# Reshaping a nanobody against an HPt domain

Our target is an HPt domain-containing protein, and the sequence we use may be just one domain of it. The site is largely helical, with a hydrophobic patch bordered by polar and charged side chains.

Here is the target: MIYNLDKINEMAEGDMDFINSVISVFLDEVPQDLEGLEAALGQQNYEQVYQLAHKIKPNVDLLGMEQTRAVALQIETLGKNEANMNEIQAVFPVLKKDIHQVVSELKKDFNL

And here is our starting binder, a nanobody of 112 residues: EVQLVESGGGLVQAGGSLRLSCVASGIDDLLGMLAWYRQPPGNERDWVATIYSHLTRYADSVKGRFTVSRDNAKNTLYLQMNSLEPEDTATYYCWDEDRKIWGQGTLVTVSS

Computed backbone of the complex, before any changes:
Amino acid sequence: MIYNLDKINEMAEGDMDFINSVISVFLDEVPQDLEGLEAALGQQNYEQVYQLAHKIKPNVDLLGMEQTRAVALQIETLGKNEANMNEIQAVFPVLKKDIHQVVSELKKDFNL
Amino acid sequence: EVQLVESGGGLVQAGGSLRLSCVASGIDDLLGMLAWYRQPPGNERDWVATIYSHLTRYADSVKGRFTVSRDNAKNTLYLQMNSLEPEDTATYYCWDEDRKIWGQGTLVTVSS
Repeated sequence: MIYNLDKINEMAEGDMDFINSVISVFLDEVPQDLEGLEAALGQQNYEQVYQLAHKIKPNVDLLGMEQTRAVALQIETLGKNEANMNEIQAVFPVLKKDIHQVVSELKKDFNL
Repeated sequence: EVQLVESGGGLVQAGGSLRLSCVASGIDDLLGMLAWYRQPPGNERDWVATIYSHLTRYADSVKGRFTVSRDNAKNTLYLQMNSLEPEDTATYYCWDEDRKIWGQGTLVTVSS
């Protein structure tokens, strides 16, 4: 299991309807942001790389995915500085793999 | 170093309204899961409201009177408090789940 709900549970205090809603928002928004980030890499669009990595970062952090957050931060920083598209492209597959894995796990665990 | 700064507290008569603000110092945005808490004099800190993306959740004691919102352009978290009662008297704190940090608080005093 690549994720945990510790942070969500701190804020939800046992409200399962809220927890389910947060997971649904993640599943609706994060895969689209990832697709947009991948397209931005193909277009060498540093601004969109920065903004989409910045947007993804707190979402994977909320699910306790510390290594995935670190990769998102690396991509965000490189995109913001308009530096080293080759390095971004080298680490992006790690972000993509982790997000695809958590989406699969969340769909299974929440029967979605 | 990132700090959260609340403002907008003050003295108000029962039935009145206040809007609290919370901003992050530095270059980081307020993204992810954010919350308001309050600490009544001589009591523990109580949860008030949570916002994540477009989702909001409220403590029963404030539903229908308080509204949490976020202005991404101003990097500001708001708490609109209407129909205030003396029991709403407390120091109000913002909480950033991503960074695990509290603001320093803003005092709200509701007189009868």

Nothing here is measured: every structure and every outcome is computed. We number residues sequentially along each chain, rather than by an antibody scheme. Each candidate is made from the best design so far, which we call the parent sequence, and is compared with it.

## Y52V

Let's begin in the binder's CDR2 loop. Tyr52, which becomes valine, rests against the target's Val22, Val25 and Leu62 and hydrogen-bonds to its Asn59. The predicted verdict is strongly detrimental.

Valine keeps only Val22 and Leu62, and the binder's Met33 and Ser53 lose contacts too. It probably cannot span the space the tyrosine fills.

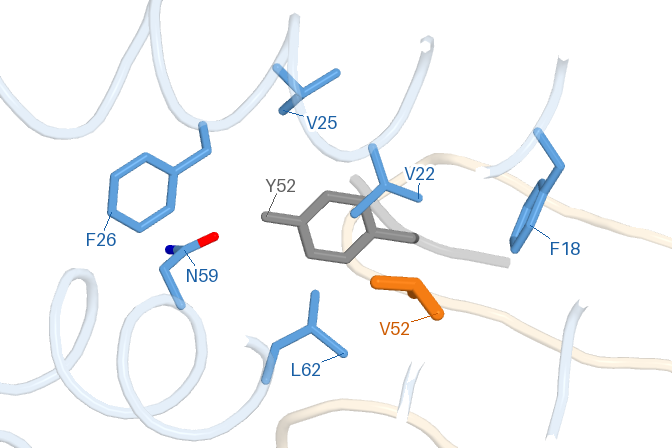
Y52V near target Val22, Val25, Asn59 and Leu62, with the old side chain gray, the new one orange and the target's residues blue. Here and below, any dashes link polar atoms that lie close in one sampled model; some don't hold up in repeat predictions, and the text doesn't count them.

## Y52L + E97V

Now the same tyrosine becomes leucine, while Glu97 in CDR3, which touches target Lys7 and Met11 near the like-charged Glu10, becomes valine. In this variant, the modelled hold on the target is weaker.

Val97 still touches Lys7 and Met11, whereas Leu52 loses target Leu62 and the hydrogen bond to Asn59. That makes position 52 the likelier cause, though the substitutions come together.

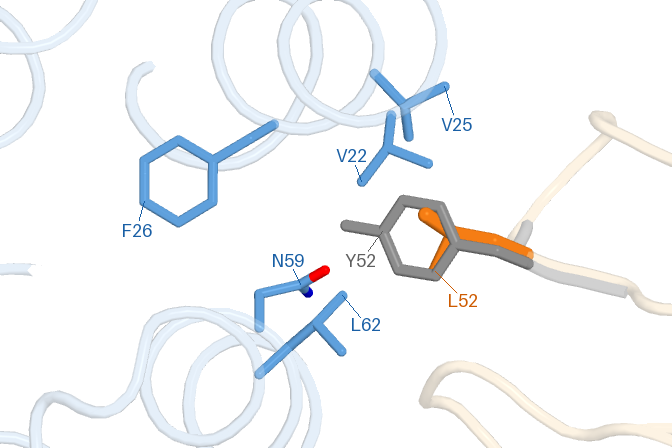
Y52L beside target Val22, Val25, Asn59 and Leu62.

## E97S

Here binder Glu97 changes alone, so serine takes its place beside target Lys7 and Met11. The consequence? Predicted binding holds about level.

Serine only grazes target Met11 and Asp61. Perhaps lost contact and relieved repulsion cancel, or perhaps neither matters much. We keep the glutamate.

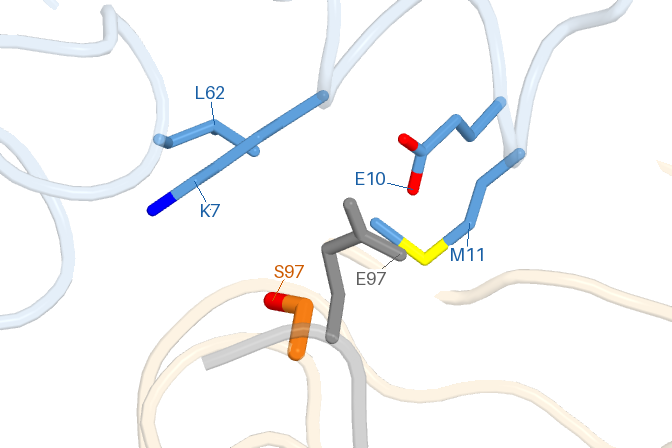
E97S with target Lys7, Glu10, Met11 and Leu62.

## Y52D

Next, aspartate replaces the binder's Tyr52 among target Val22, Val25, Asn59 and Leu62. For this candidate, the computed affinity declines steeply.

No reliable pose emerges, so we can only infer that burying a short, charged side chain among hydrophobic ones is costly.

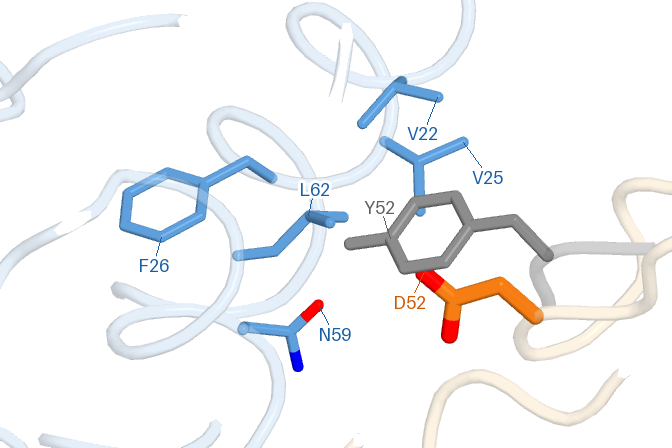
Y52D with target Val22, Val25, Phe26, Asn59 and Leu62.

## L55I + R57Y

Further along CDR2, Leu55 lies against target Ser21, Val22 and Val25. Binder Arg57 covers target Ala12, Asp15 and Phe18, forming a salt bridge to Asp15 and hydrogen bonds to the backbone of Met11 and Ala12. With L55I + R57Y, the predicted hold loosens.

Ile55 trades Val22 for Phe18. Tyr57 covers the same residues as arginine and hydrogen-bonds to Asp15, but the salt bridge and its backbone bonds are gone. Either substitution could be responsible.

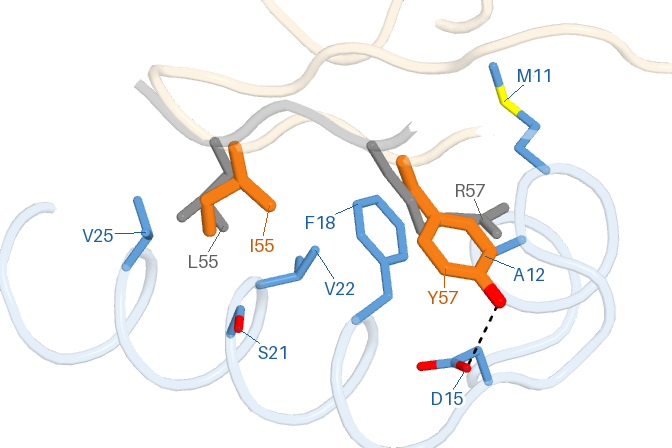
L55I + R57Y along target Ala12, Asp15, Phe18, Ser21, Val22 and Val25.

## D29S

We move to CDR1, where Asp29, hydrogen-bonded to target His54, becomes serine. Carrying D29S, the nanobody is expected to bind much like the parent sequence.

Ser29 leans on His54 and bonds to it through its own backbone, which suggests the carboxylate is dispensable. We do not carry it forward.

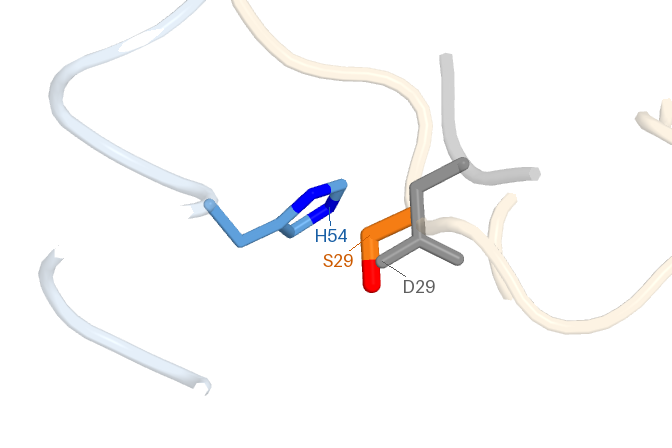
D29S next to target His54.

## T50G

Binder Thr50 sits against target Met11 and Phe18, and glycine removes its side chain. The computed verdict is detrimental.

Gly50 scarcely reaches Met11, and the binder's Met33 loses target Val22. The likely cost is a gap in the packing, perhaps with extra backbone flexibility.

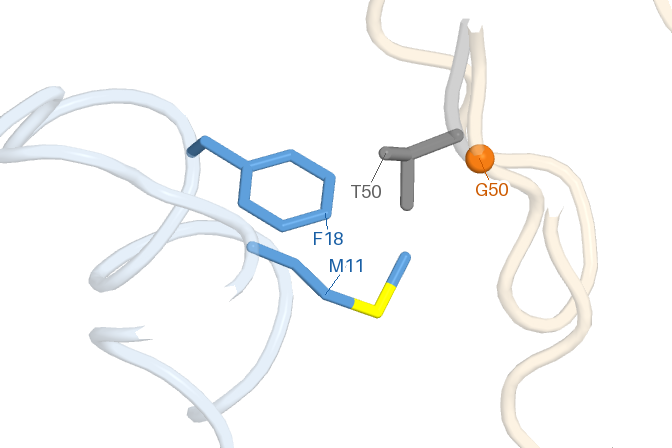
T50G facing target Met11 and Phe18.

## R57L

Now leucine replaces binder Arg57, the residue that pairs with target Asp15 and bonds to the backbone of Met11 and Ala12. In this variant, the predicted hold is stronger, and we have a new parent sequence.

Leu57 gives up those polar bonds but still covers target Ala12, Asp15 and Phe18. Binder Thr50 now bonds to the Met11 backbone, and framework Trp47 meets target Glu13. Leucine may simply fit this spot well, without the cost of stripping water from arginine.

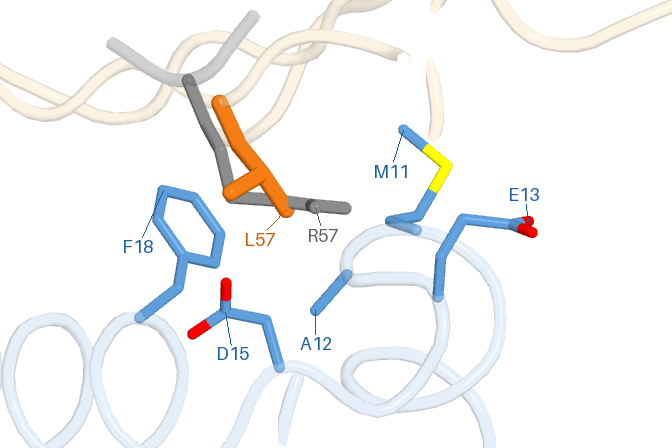
R57L against target Met11, Ala12, Glu13, Asp15 and Phe18.

## L31Q

Back in CDR1, Leu31 touches target His54. What follows when it becomes glutamine? Modelled binding stays about the same.

Gln31 keeps the contact and adds a hydrogen bond to His54, which may merely replace one to water. Leucine stays.

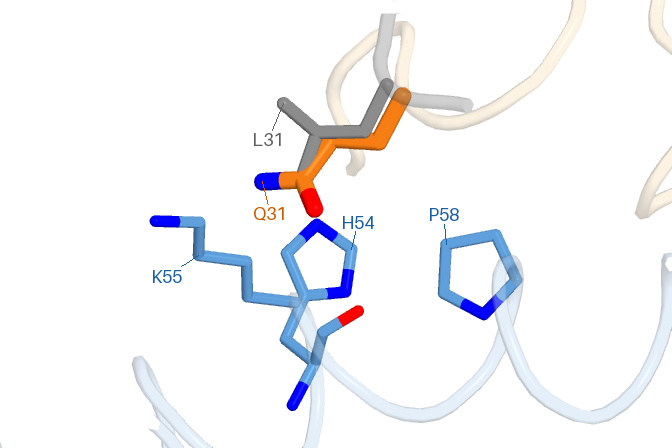
L31Q near target His54, Lys55 and Pro58.

## Y52S

This candidate puts serine in place of binder Tyr52, which touches target Val22, Val25, Asn59 and Leu62. For Y52S, the predicted affinity falls sharply.

The pose is too uncertain to describe. Presumably a hydroxyl is little use without the ring that positions it and covers the hydrophobic patch.

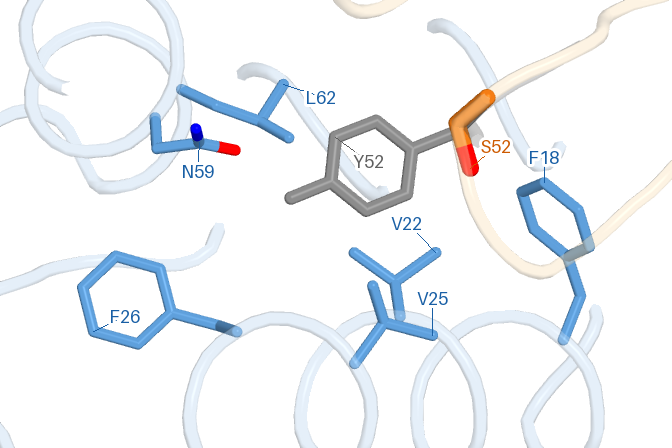
Y52S laid onto the parent's pose, with target Val22, Val25, Asn59 and Leu62.

## E97T

Binder Glu97 still touches target Lys7 and Met11, and now lies near the like-charged target Asp61. With E97T, the computed hold is essentially unchanged.

Threonine keeps only Lys7. As with serine, this position seems to contribute little, and the parent sequence stands.

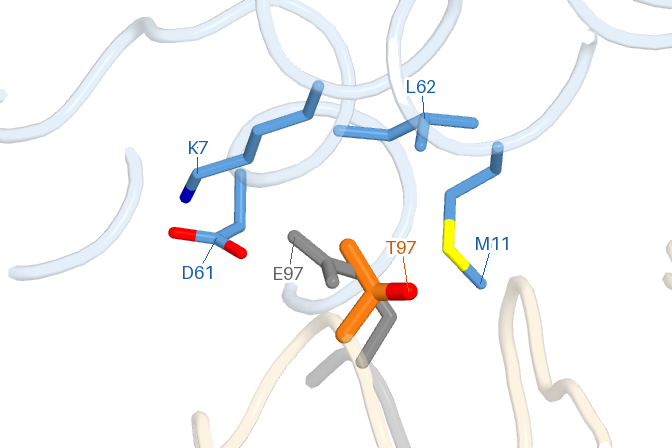
E97T with target Lys7, Met11, Asp61 and Leu62.

## L34N + Y52P

Binder Leu34, which just brushes target Met11, becomes asparagine, and Tyr52, on the hydrophobic patch, becomes proline. Carrying both, the nanobody is predicted to bind far more weakly than the parent sequence.

There is no trustworthy pose. Losing tyrosine could be enough, but proline may also distort the loop, and asparagine may disturb the fold.

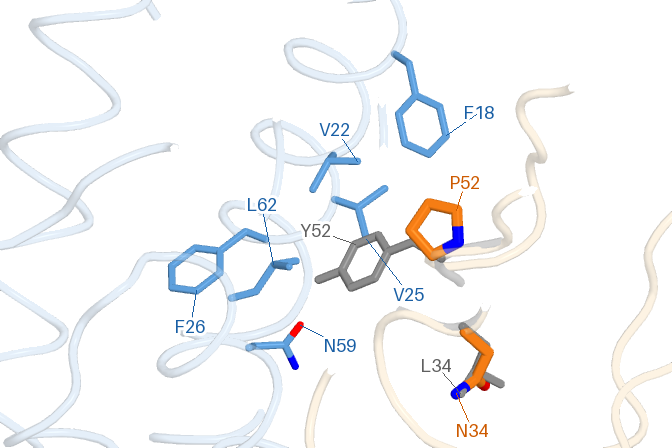
L34N + Y52P laid onto the parent's pose, with target Phe18, Val22, Val25, Asn59 and Leu62.

## D98A

In CDR3, Asp98 touches target Pro58 and forms a salt bridge with target Arg69, but also sits near target Asp61. We change it to alanine. The predicted verdict is beneficial, so D98A joins R57L in the parent sequence.

Ala98 keeps Pro58. Its salt bridge disappears, as does one between binder Lys100 and Asp61. Removing a negative charge beside Asp61 apparently outweighs both losses.

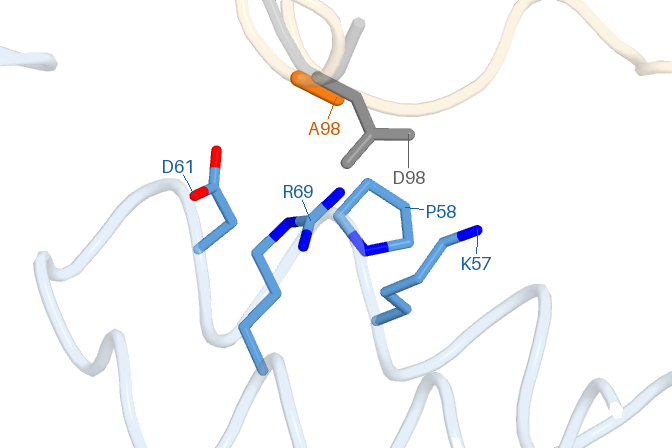
D98A among target Lys57, Pro58, Asp61 and Arg69.

## Y52W

What about tryptophan for binder Tyr52, which lies on target Val22, Val25 and Leu62 and bonds to Asn59? In this variant, the modelled hold is far weaker.

Yet Trp52 keeps all those interactions and also reaches target Phe26. The contacts do not explain this result, though the larger ring may fit only with strain.

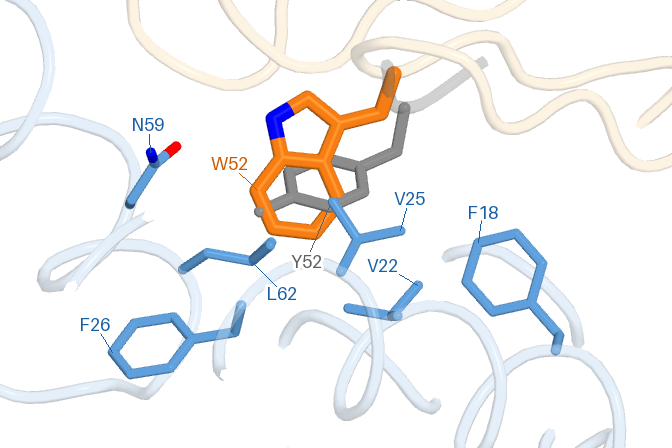
Y52W beside target Val22, Val25, Phe26, Asn59 and Leu62.

## L31Q + Y52W

Now that same tyrosine-to-tryptophan substitution is paired with glutamine for binder Leu31, the neighbor of target His54. The consequence is that predicted binding worsens greatly.

Trp52 covers the patch but lacks the bond to target Asn59, and Gln31 hardly meets His54. Since Y52W alone also fares very poorly, it is the probable cause.

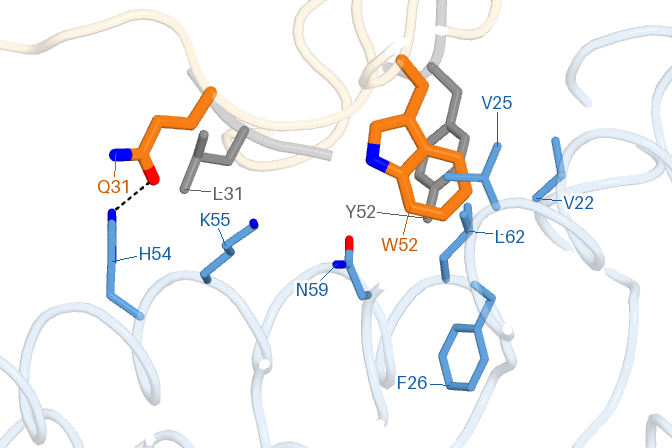
L31Q + Y52W with target Val22, Val25, Phe26, His54, Asn59 and Leu62.

## Y52W + L57K

Tryptophan again replaces Tyr52 on the patch, while lysine replaces binder Leu57 over target Ala12, Asp15 and Phe18. For this pair, the computed affinity declines.

Trp52 bonds to target Asn59, and the new lysine keeps leucine's contacts while forming a salt bridge with Asp15. The decline is milder than for Y52W alone, so lysine may compensate in part, but we do not see it on its own.

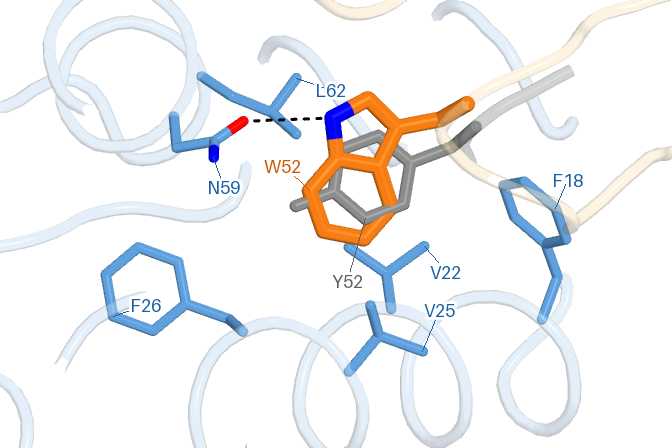
Y52W, from this pair, near target Val22, Val25, Phe26, Asn59 and Leu62.

## D28K + A98Y

Binder Asp28 only skims target His54, and binder Ala98 rests on target Pro58. With lysine and tyrosine in their respective places, the predicted hold tightens. Both enter the parent sequence.

Lys28 lies against target Tyr50 and hydrogen-bonds to target Gln51. Tyr98 spreads across the target's Lys57, Pro58, Asp61 and Arg69. The wider contact probably helps, but we cannot divide the credit.

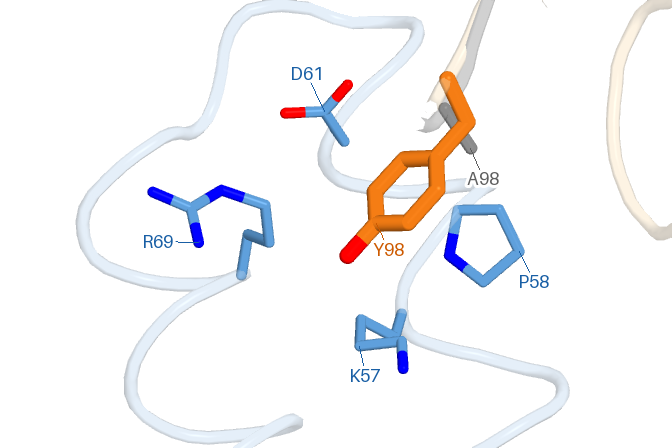
A98Y over target Lys57, Pro58, Asp61 and Arg69.

## S53K

Binder Ser53 hydrogen-bonds to target Glu29, and here it becomes lysine. Carrying S53K, the nanobody is expected to bind far more weakly than the parent sequence.

You might anticipate a salt bridge, but Lys53 finds no stable partner, and the pose shifts. Lysine may be too long for a place where serine already reaches.

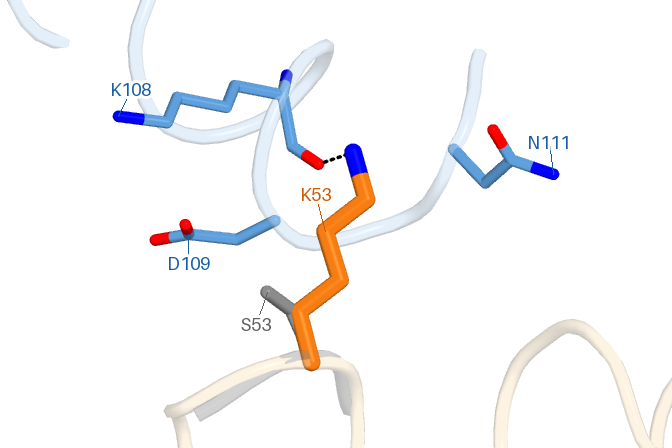
S53K with the old binder laid onto the new pose, showing target Lys108, Asp109 and Asn111.

## L55V

Binder Leu55, now touching target Phe18, Ser21, Val22 and Val25, is shortened to valine. The computed verdict is inconsequential.

Val55 keeps just Phe18 and Ser21, which suggests its other contacts are expendable. Leucine stays.

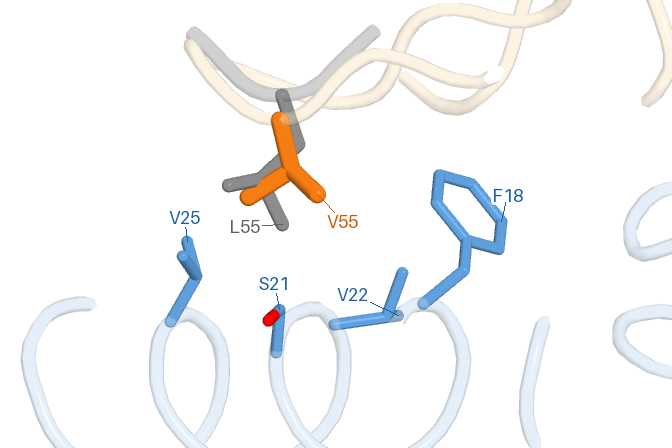
L55V along target Phe18, Ser21, Val22 and Val25.

## D28K + R57L + D98Y

The best design overall differs from the start by these substitutions, with position 98 reaching tyrosine by way of alanine. It is predicted to bind far better than the starting nanobody, and its interface is modelled with confidence.

Here is its sequence: EVQLVESGGGLVQAGGSLRLSCVASGIKDLLGMLAWYRQPPGNERDWVATIYSHLTLYADSVKGRFTVSRDNAKNTLYLQMNSLEPEDTATYYCWDEYRKIWGQGTLVTVSS

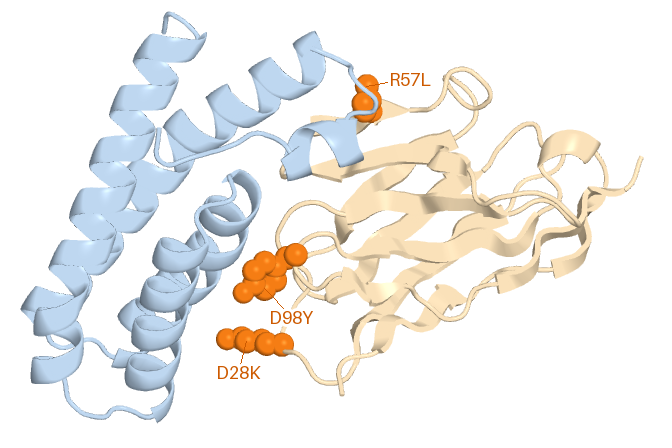
The whole final complex, with the target pale blue, the binder pale orange and the side chains that differ from the start as orange spheres.

So what does this target want? The predictions favor a core of binder Met33, Thr50, Tyr52 and Leu55 over the target's Met11, Phe18, Val22, Val25 and Leu62. Above all, they favor tyrosine at 52, which combines a ring of apparently suitable size with a bond to target Asn59. Next to it, they prefer serine at 53, bonded to target Glu29.

Around that core, they favor leucine over arginine at binder position 57, and an uncharged residue at 98, best seen as tyrosine together with Lys28. Binder positions 29, 31 and 97 tolerate the single substitutions tried, and 55 accepts valine.

The predictions argue against smaller, charged or bulkier replacements for Tyr52, glycine at 50 and lysine at 53. They also caution against judging by contacts alone: here, a candidate can lose a salt bridge and improve, or touch more of the target and fare much worse.